# Side-chain preferences of a minibinder against LolA

The target was the outer membrane lipoprotein carrier protein LolA from Acidobacteriota.

Target sequence: MRATRLLRSALLLLALAGAGAAPAQPDARAVLAKVSRAYTASPSVSLTFVQQYAPAGFPDTTPETGRLVLQAPDRLRFEYDGAEGKLFTFDGTAGRQYVAADRQMVVRTLTPEERQRLPLLFLEAPDRVLDRFAATAADAANGLSELTLVPKGGDEPRKVTLTATAEGEVKRLVILDREGNRTTFTFTKKESGPRRPASDFTLVPPKGTKVVGG

Starting minibinder sequence: MVLFFGDGGPGFKPDPEELMEIAEELAEEYGLTEEEYEELKRYLPHFSSMYQAREFLKRLLERR

Predicted structure:
């Protein structure tokens, strides 16, 4: 009687200890929810980035740096450092790519595939992302989570991977395209900001700019 | 001449016909040899601006 009760009590304590040692299983939806909250809590967010492009079968290109402005639900602006003066904007429908060194702008509606390569997923509700992507999450170094996204329809991009803090701050975004080319964004600074005017996302071409539609 | 982003950044996927037209115009402008033209065609889809393409060609011609 006493030995049986002590054994049951010990087994209960062992079970609790064993349960505490069970492998953790990160929840992709929970990671997405943290990211979405982190990037939609303020009217806009400005990110400092380093971009590395690794074309399949070619040497890596020189890294590029710049800033990325995100404004929910679907606005973004890329501003690249360097002599080219590259800008890219998205206003929810049209993309605009401007290169000051070339005095040219391209304006056209993005395809669904082109849109999926943009970091707009940071702004989306988790269910909207999960409608379009199969998602898995894993623990990564330094207490980070790694989220892997594979499109449910088609293969462009082939895969998107992001690494985020427990608070949902994205540190790294990797896009592997259909052809095996890899683009890596490393985000080194995140700043909350005010609502931006629409002109920040519809870029008016400076005088003397050749504008090409598509 | 049409400006486009390569796969390395945000924006537009190059139209193969547009890439061919750009390559032909650059080959004529820079007086490229056949070997240089073939090298340009391999790299061109990976440039994100005409500025990058012209910088590539400057370096290519320095190897002559």

All structures and binding outcomes described here were predicted by modelling, and none was measured.

## The helices and the two strands

There was reason to expect that M50F would make binding neither stronger nor weaker. Met50, in the binder's third helix, formed a backbone hydrogen bond to the target's Asp102. Phenylalanine preserved it and also rested against Asp102, but a ring beside a charged carboxylate probably offered little. The starting design remained the current lead.

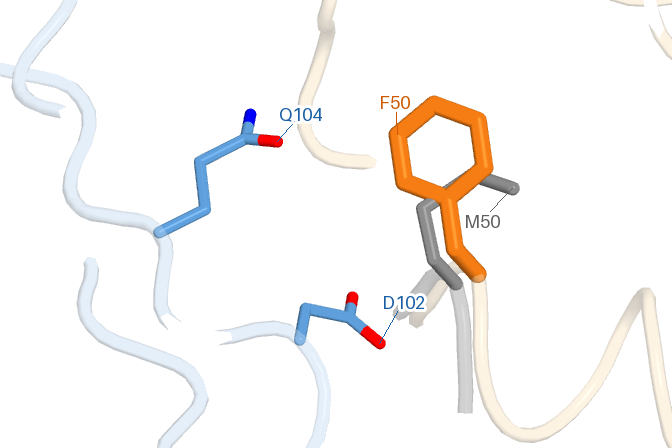
The M50F mutation beside Asp102 and Gln104, with the old side chain in gray, the new one in orange and target residues in blue. Each close-up shows one of several predicted models, with close polar atoms joined by dashes; only those that persist from model to model count as bonds in the text.

Bearing L3I, the binder was predicted to bind with about the same strength. Leu3, in its first strand, lay against the target's Val106, whereas isoleucine only grazed Val106 and Gln104. That small hydrophobic contact seemed to contribute little in this arrangement, and leucine was kept.

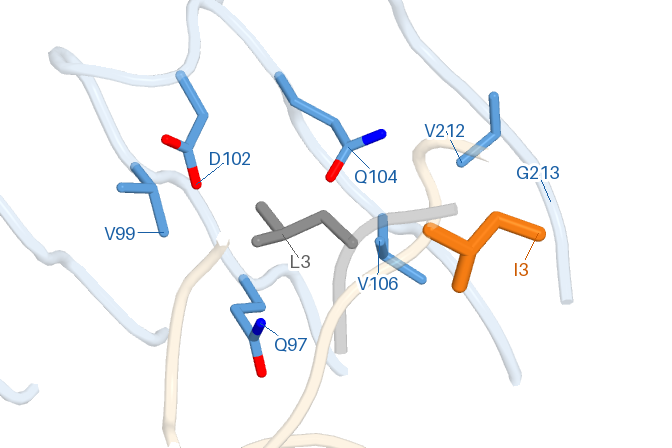
The L3I mutation, with target residues including Gln97, Val99, Gln104 and Val106.

The L3M variant was likewise expected to bind about as tightly as the current lead. Methionine gave up the contact with the target's Val106 and made a backbone hydrogen bond to its Gln104. Neither replacement offered an advantage, so Leu3 stayed.

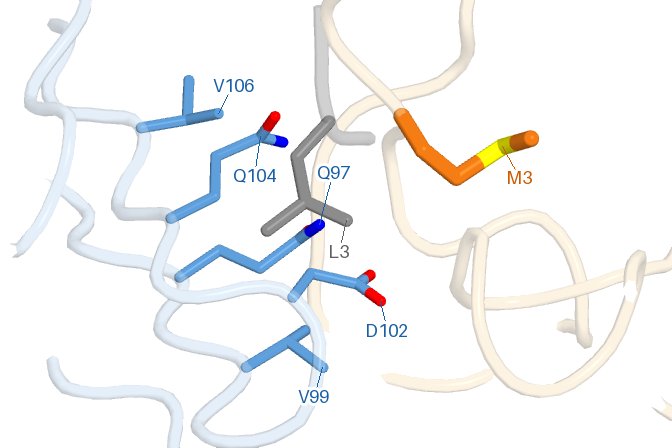
The L3M mutation near the target's Asp102, Gln104 and Val106.

With Y43F, predicted binding stayed where it was. Tyr43, in the binder's second helix, leaned on Phe58 in a target loop, and phenylalanine did the same. The contact apparently had no need of the hydroxyl group, and the mutation was not adopted.

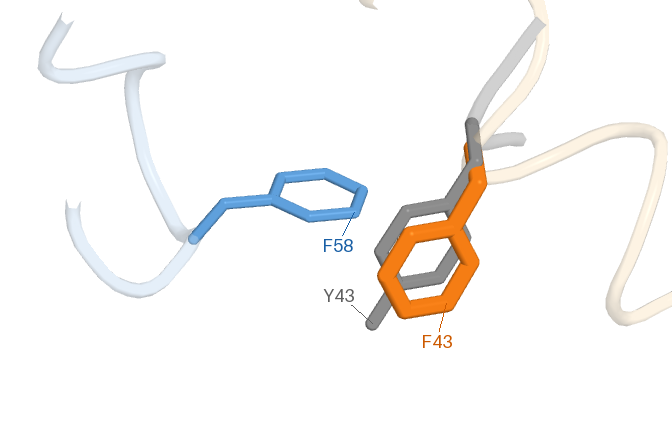
The Y43F mutation beside the target's Phe58.

Modelling suggested that recognition would continue essentially unaltered under M50R. Arginine kept the backbone hydrogen bond to the target's Asp102 but formed no salt bridge with it, despite their opposite charges. Elsewhere, the binder's Asp7 lost contact with the target's Tyr53. The current lead was retained.

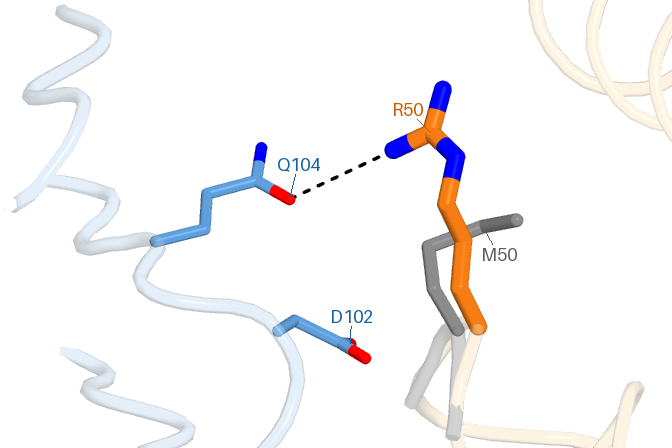
The M50R mutation near the target's Asp102 and Gln104.

For M50Q, the computed change in binding was negligible. Glutamine kept the same backbone bond and touched Asp102, while the binder's Tyr51 gained a contact with the target's Ala83. Aromatic, charged and neutral polar replacements had all fared alike, suggesting that position 50 contributed mainly through its backbone. Methionine was kept.

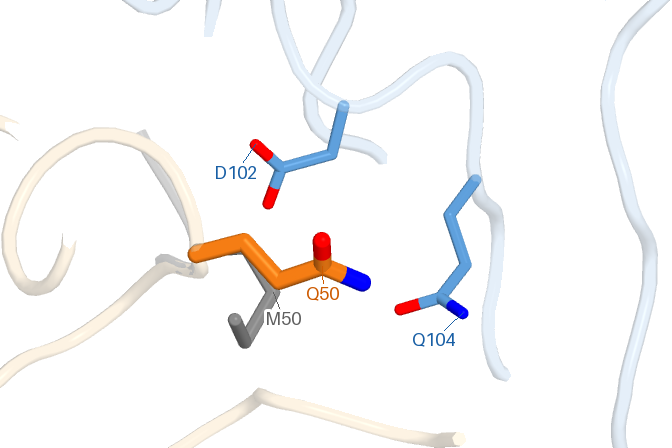
The M50Q mutation near the target's Asp102 and Gln104.

F12W was expected to leave binding about as strong as before. Phe12, in the binder's second strand, occupied a site formed by the target's Phe88, Gly95, Gln97, Val106, Arg108 and Leu110. Tryptophan retained these neighbours and reached Glu114, with which it formed a hydrogen bond, and the binder's Phe4 met the target's Arg108. The site thus accommodated a larger ring without evident benefit, and Phe12 remained.

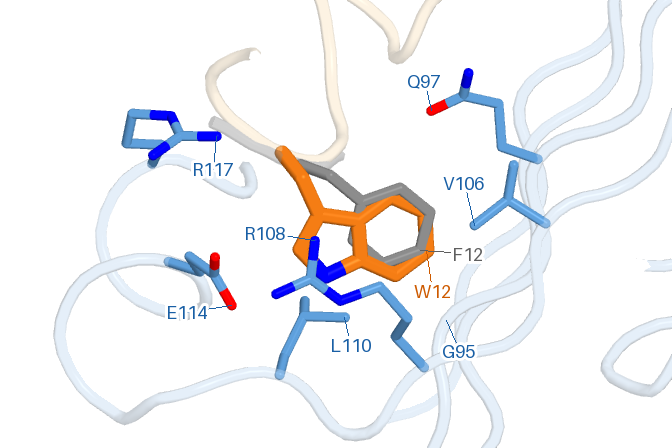
The F12W mutation among the target's Gly95, Gln97, Val106, Arg108, Leu110 and Glu114.

## Polar contacts at Glu179 and Glu84

Carrying K13R, the binder was predicted to bind more strongly. Lys13, in the second strand, had a salt bridge with the target's Glu179 and a backbone hydrogen bond to its Glu114. Arginine kept only the salt bridge, and the binder settled into a different position. Its Met1 reached the target's Val106, while its Leu3 met Phe88 and made a backbone bond to Glu114. In exchange, the binder's Phe5 stopped resting on Gln97, and its Gly8 and Gln52 lost hydrogen bonds to Thr183 and Glu84, respectively.

The broad guanidinium group of arginine can engage a carboxylate in several geometries, but the gain may have owed as much to the rearrangement. This variant became the current lead.

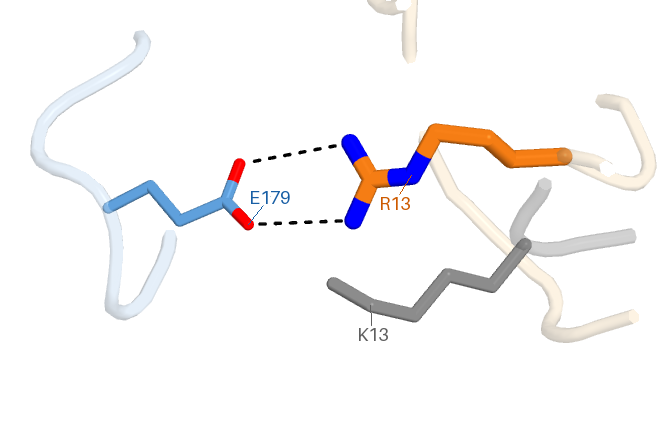
The K13R mutation beside the target's Glu179, with the old binder superimposed on the new pose.

The Q52M variant was expected to bind more tightly than the current lead. Gln52, in the third helix, still lay against the target's Glu84 but no longer hydrogen-bonded to it. Methionine only brushed Glu64, Glu84 and Lys86. The binder's Met1 gained contact with the target's Arg108, and its Tyr43 with Pro55, while hydrogen bonds from its Asp7, Phe12 and Ser49 to the target disappeared. Removing an amide that had lost its partner may have helped, although the contacts gave no clear explanation. Met52 was carried forward alongside Arg13.

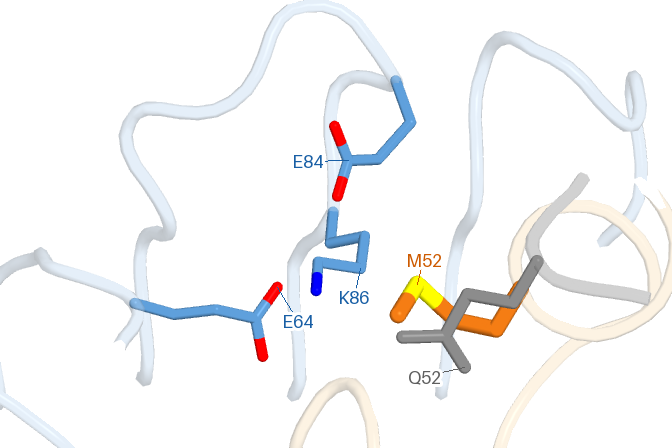
The Q52M mutation near the target's Glu64, Glu84 and Lys86.

## The connecting loop and the second strand

With G9D, predicted binding became far worse. Gly9, in the loop between the binder's strands, had sat at the fringe of the target's Gln51, Glu64 and Tyr80. Aspartate was only loosely in touch with Arg117, and the binder was displaced. Its Met1 left the target's Arg108, its Leu3 left Phe88, and its Arg13 came up against the like-charged Arg117. The loop may have needed the small size or backbone freedom of glycine, which was retained.

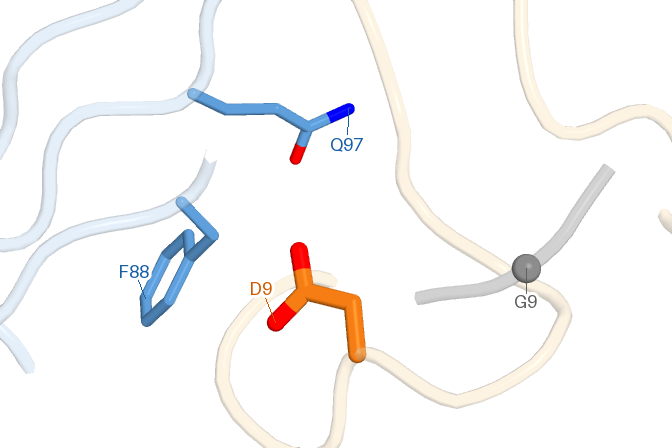
The G9D mutation with the target's Phe88 and Gln97, the old binder being overlaid on the new pose.

Under D7L, recognition was predicted to remain much the same. Asp7, in the same loop, touched the target's Tyr53 and Thr61, as did leucine. The binder's Ser49 recovered its hydrogen bond to the target's Glu84, while its Tyr43 drew away from Pro55. The charge at position 7 appeared dispensable, but removing it brought no gain, so aspartate stayed.

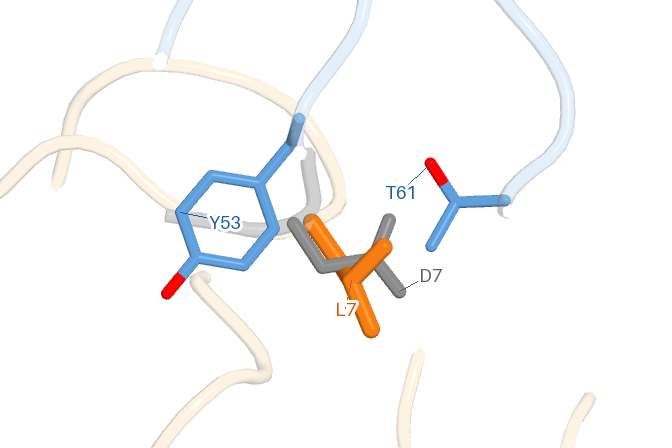
The D7L mutation beside the target's Tyr53 and Thr61.

For F12M, the computed change was a large decrease in binding. Methionine kept most neighbours of Phe12, added Arg96 and made a backbone bond to Gln97, but lost the target's Phe88. The binder moved, again separating its Met1 from the target's Arg108 and its Leu3 from Phe88, and new hydrogen bonds from its Gly6, Ser48 and Ser49 did not compensate. Since tryptophan had been tolerated, the site probably required a broad aromatic ring able to reach Phe88. The mutation was discarded.

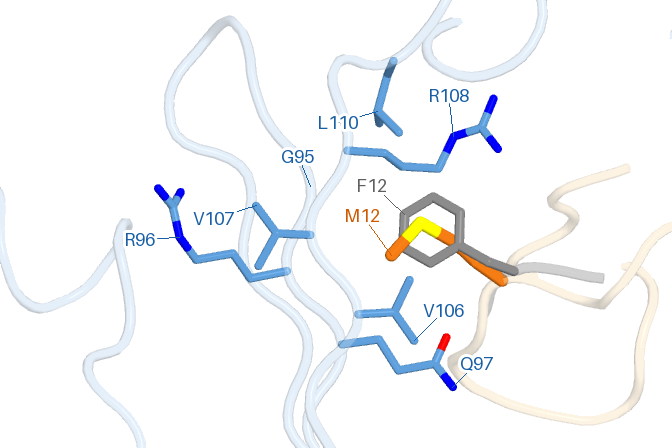
The F12M mutation among target residues including Gly95, Arg96, Gln97, Val106, Arg108 and Leu110.

There was reason to expect that G11I would make binding much weaker. Gly11, in the second strand, had scarcely met the target's Gln97, whereas isoleucine pressed against it. The binder's Gly9 and Phe12 gained backbone bonds, and its Pro10 exchanged the target's Tyr80 for Leu118. Its Phe5 lost Leu118, and its Asp7 lost Tyr53. A bulky, branched side chain plausibly disturbed the seating of the neighbouring residues, and Gly11 was kept.

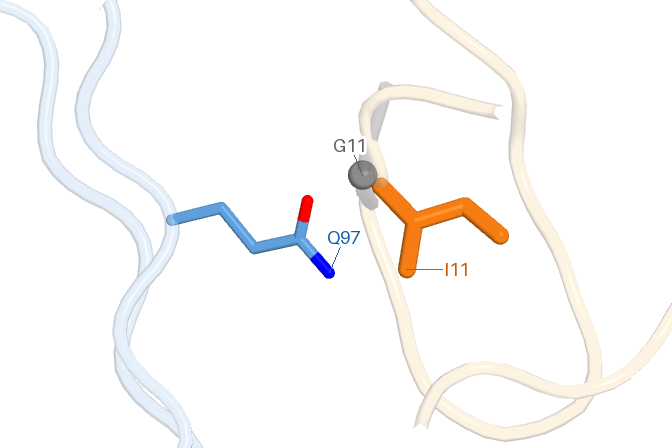
The G11I mutation beside the target's Gln97.

Bearing P10I, the binder was predicted to bind more strongly. Pro10, in the second strand, nestled against the target's Phe78, Tyr80 and Phe88. Isoleucine preserved that packing and added backbone hydrogen bonds to Tyr80, Lys86 and Gln97. Unlike proline, it has a backbone NH and favors extended strands, which may have let the chain bond to the target while keeping the aromatic cluster covered.

The binder's Ser48 also bonded to the target's Lys86, and its Ser49 and Met52 engaged Glu84, although its Phe5, Asp7 and Gly8 each gave up an interaction. This variant became the current lead.

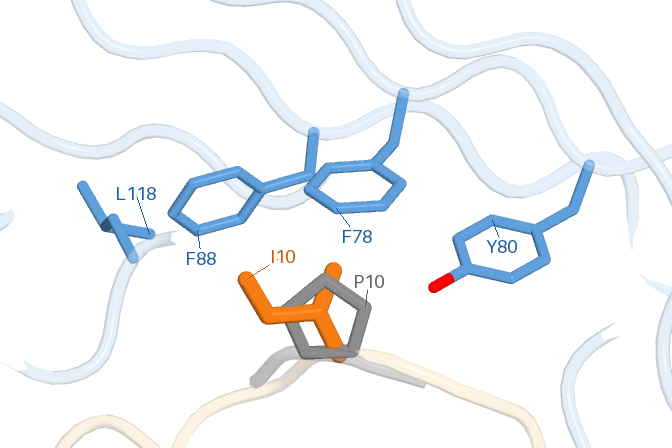
The P10I mutation among the target's Phe78, Tyr80, Phe88 and Leu118.

## The third helix and the amino terminus

The Y51G variant was expected to bind more weakly than the current lead. Tyr51, in the third helix, lay across the target's Ala83, Glu84 and Ala101 and made a backbone bond to Asp102. Glycine kept only that bond. Backbone bonds from the binder's Met50 to Asp102 and from its Ile10 to Lys86 were also lost. The missing ring, and perhaps the poor helix propensity of glycine, could account for the decline. Tyr51 was retained.

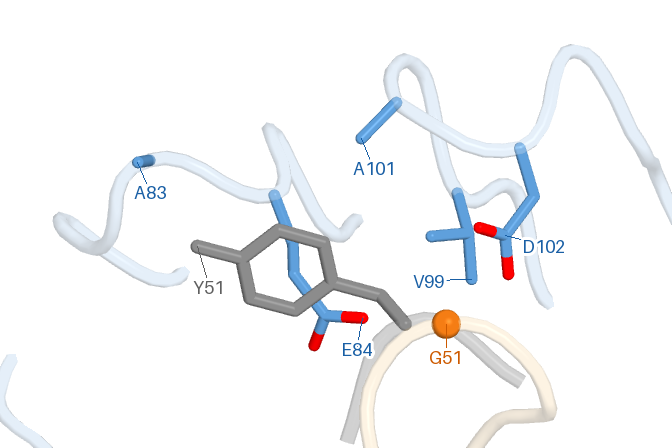
The Y51G mutation near the target's Ala83, Glu84, Val99, Ala101 and Asp102.

With M1F, predicted binding stayed roughly where it was. The binder's Met1 rested on the target's Arg108 and formed a backbone bond to it. Phenylalanine did both and also reached Val106 and Val212. The binder's Phe12 gained interactions with Arg96 and Gln97, but its Phe5 lost Phe78 and its Ile10 lost the bond to Gln97. These changes may have offset one another, and Met1 was kept.

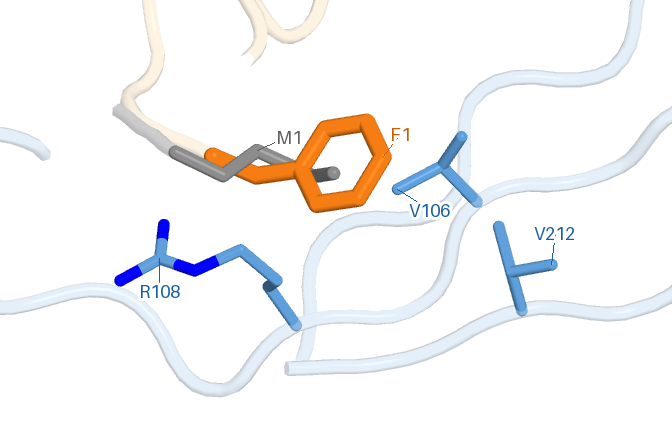
The M1F mutation beside the target's Val106, Arg108 and Val212.

## The interface as a whole

The best design combined K13R, Q52M and P10I. It was predicted to bind far better than the starting design, and its interface was modelled with confidence.

Final minibinder sequence: MVLFFGDGGIGFRPDPEELMEIAEELAEEYGLTEEEYEELKRYLPHFSSMYMAREFLKRLLERR

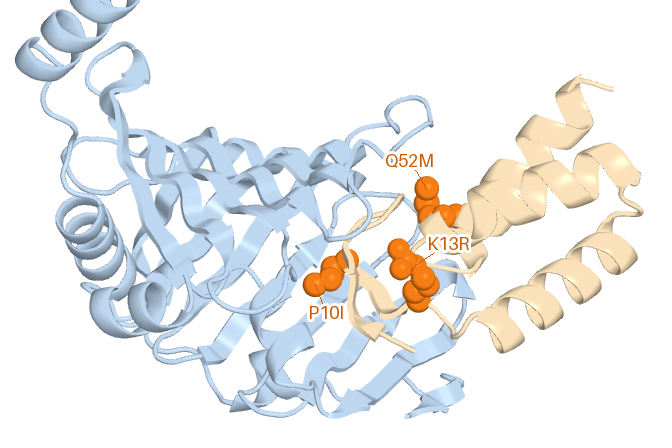
The complete final complex, with the target in pale blue, the binder in pale orange and side chains that differ from the start as orange spheres.

The predictions favored hydrophobic side chains presented from the binder's strands. Position 10 preferred isoleucine to proline against the target's Phe78, Tyr80 and Phe88, and position 12 called for an aromatic ring near Phe88 and Leu110. The binder's Phe5, never varied, lay against Phe78, Ile175, Thr183 and Phe185. Its Leu3 ended beside Phe88, Glu114 and Leu118, so the tolerance seen there before the binder shifted may no longer apply. At position 13, arginine was favored over lysine opposite Glu179.

From the helices, the models favored Tyr51 across the target's Ala83, Glu84 and Ala101, and methionine over glutamine at position 52. The binder's Arg42, Tyr43 and His46 met the target's Phe58, while its Ser48 and Ser49 bonded to Lys86 and Glu84, though of these only position 43 was varied. Binder positions 1, 7, 43 and 50 accepted the replacements tried without predicted gain. The predictions argued against stripping the ring from position 12 or 51, and against replacing Gly9 with an acidic residue or Gly11 with a bulky one.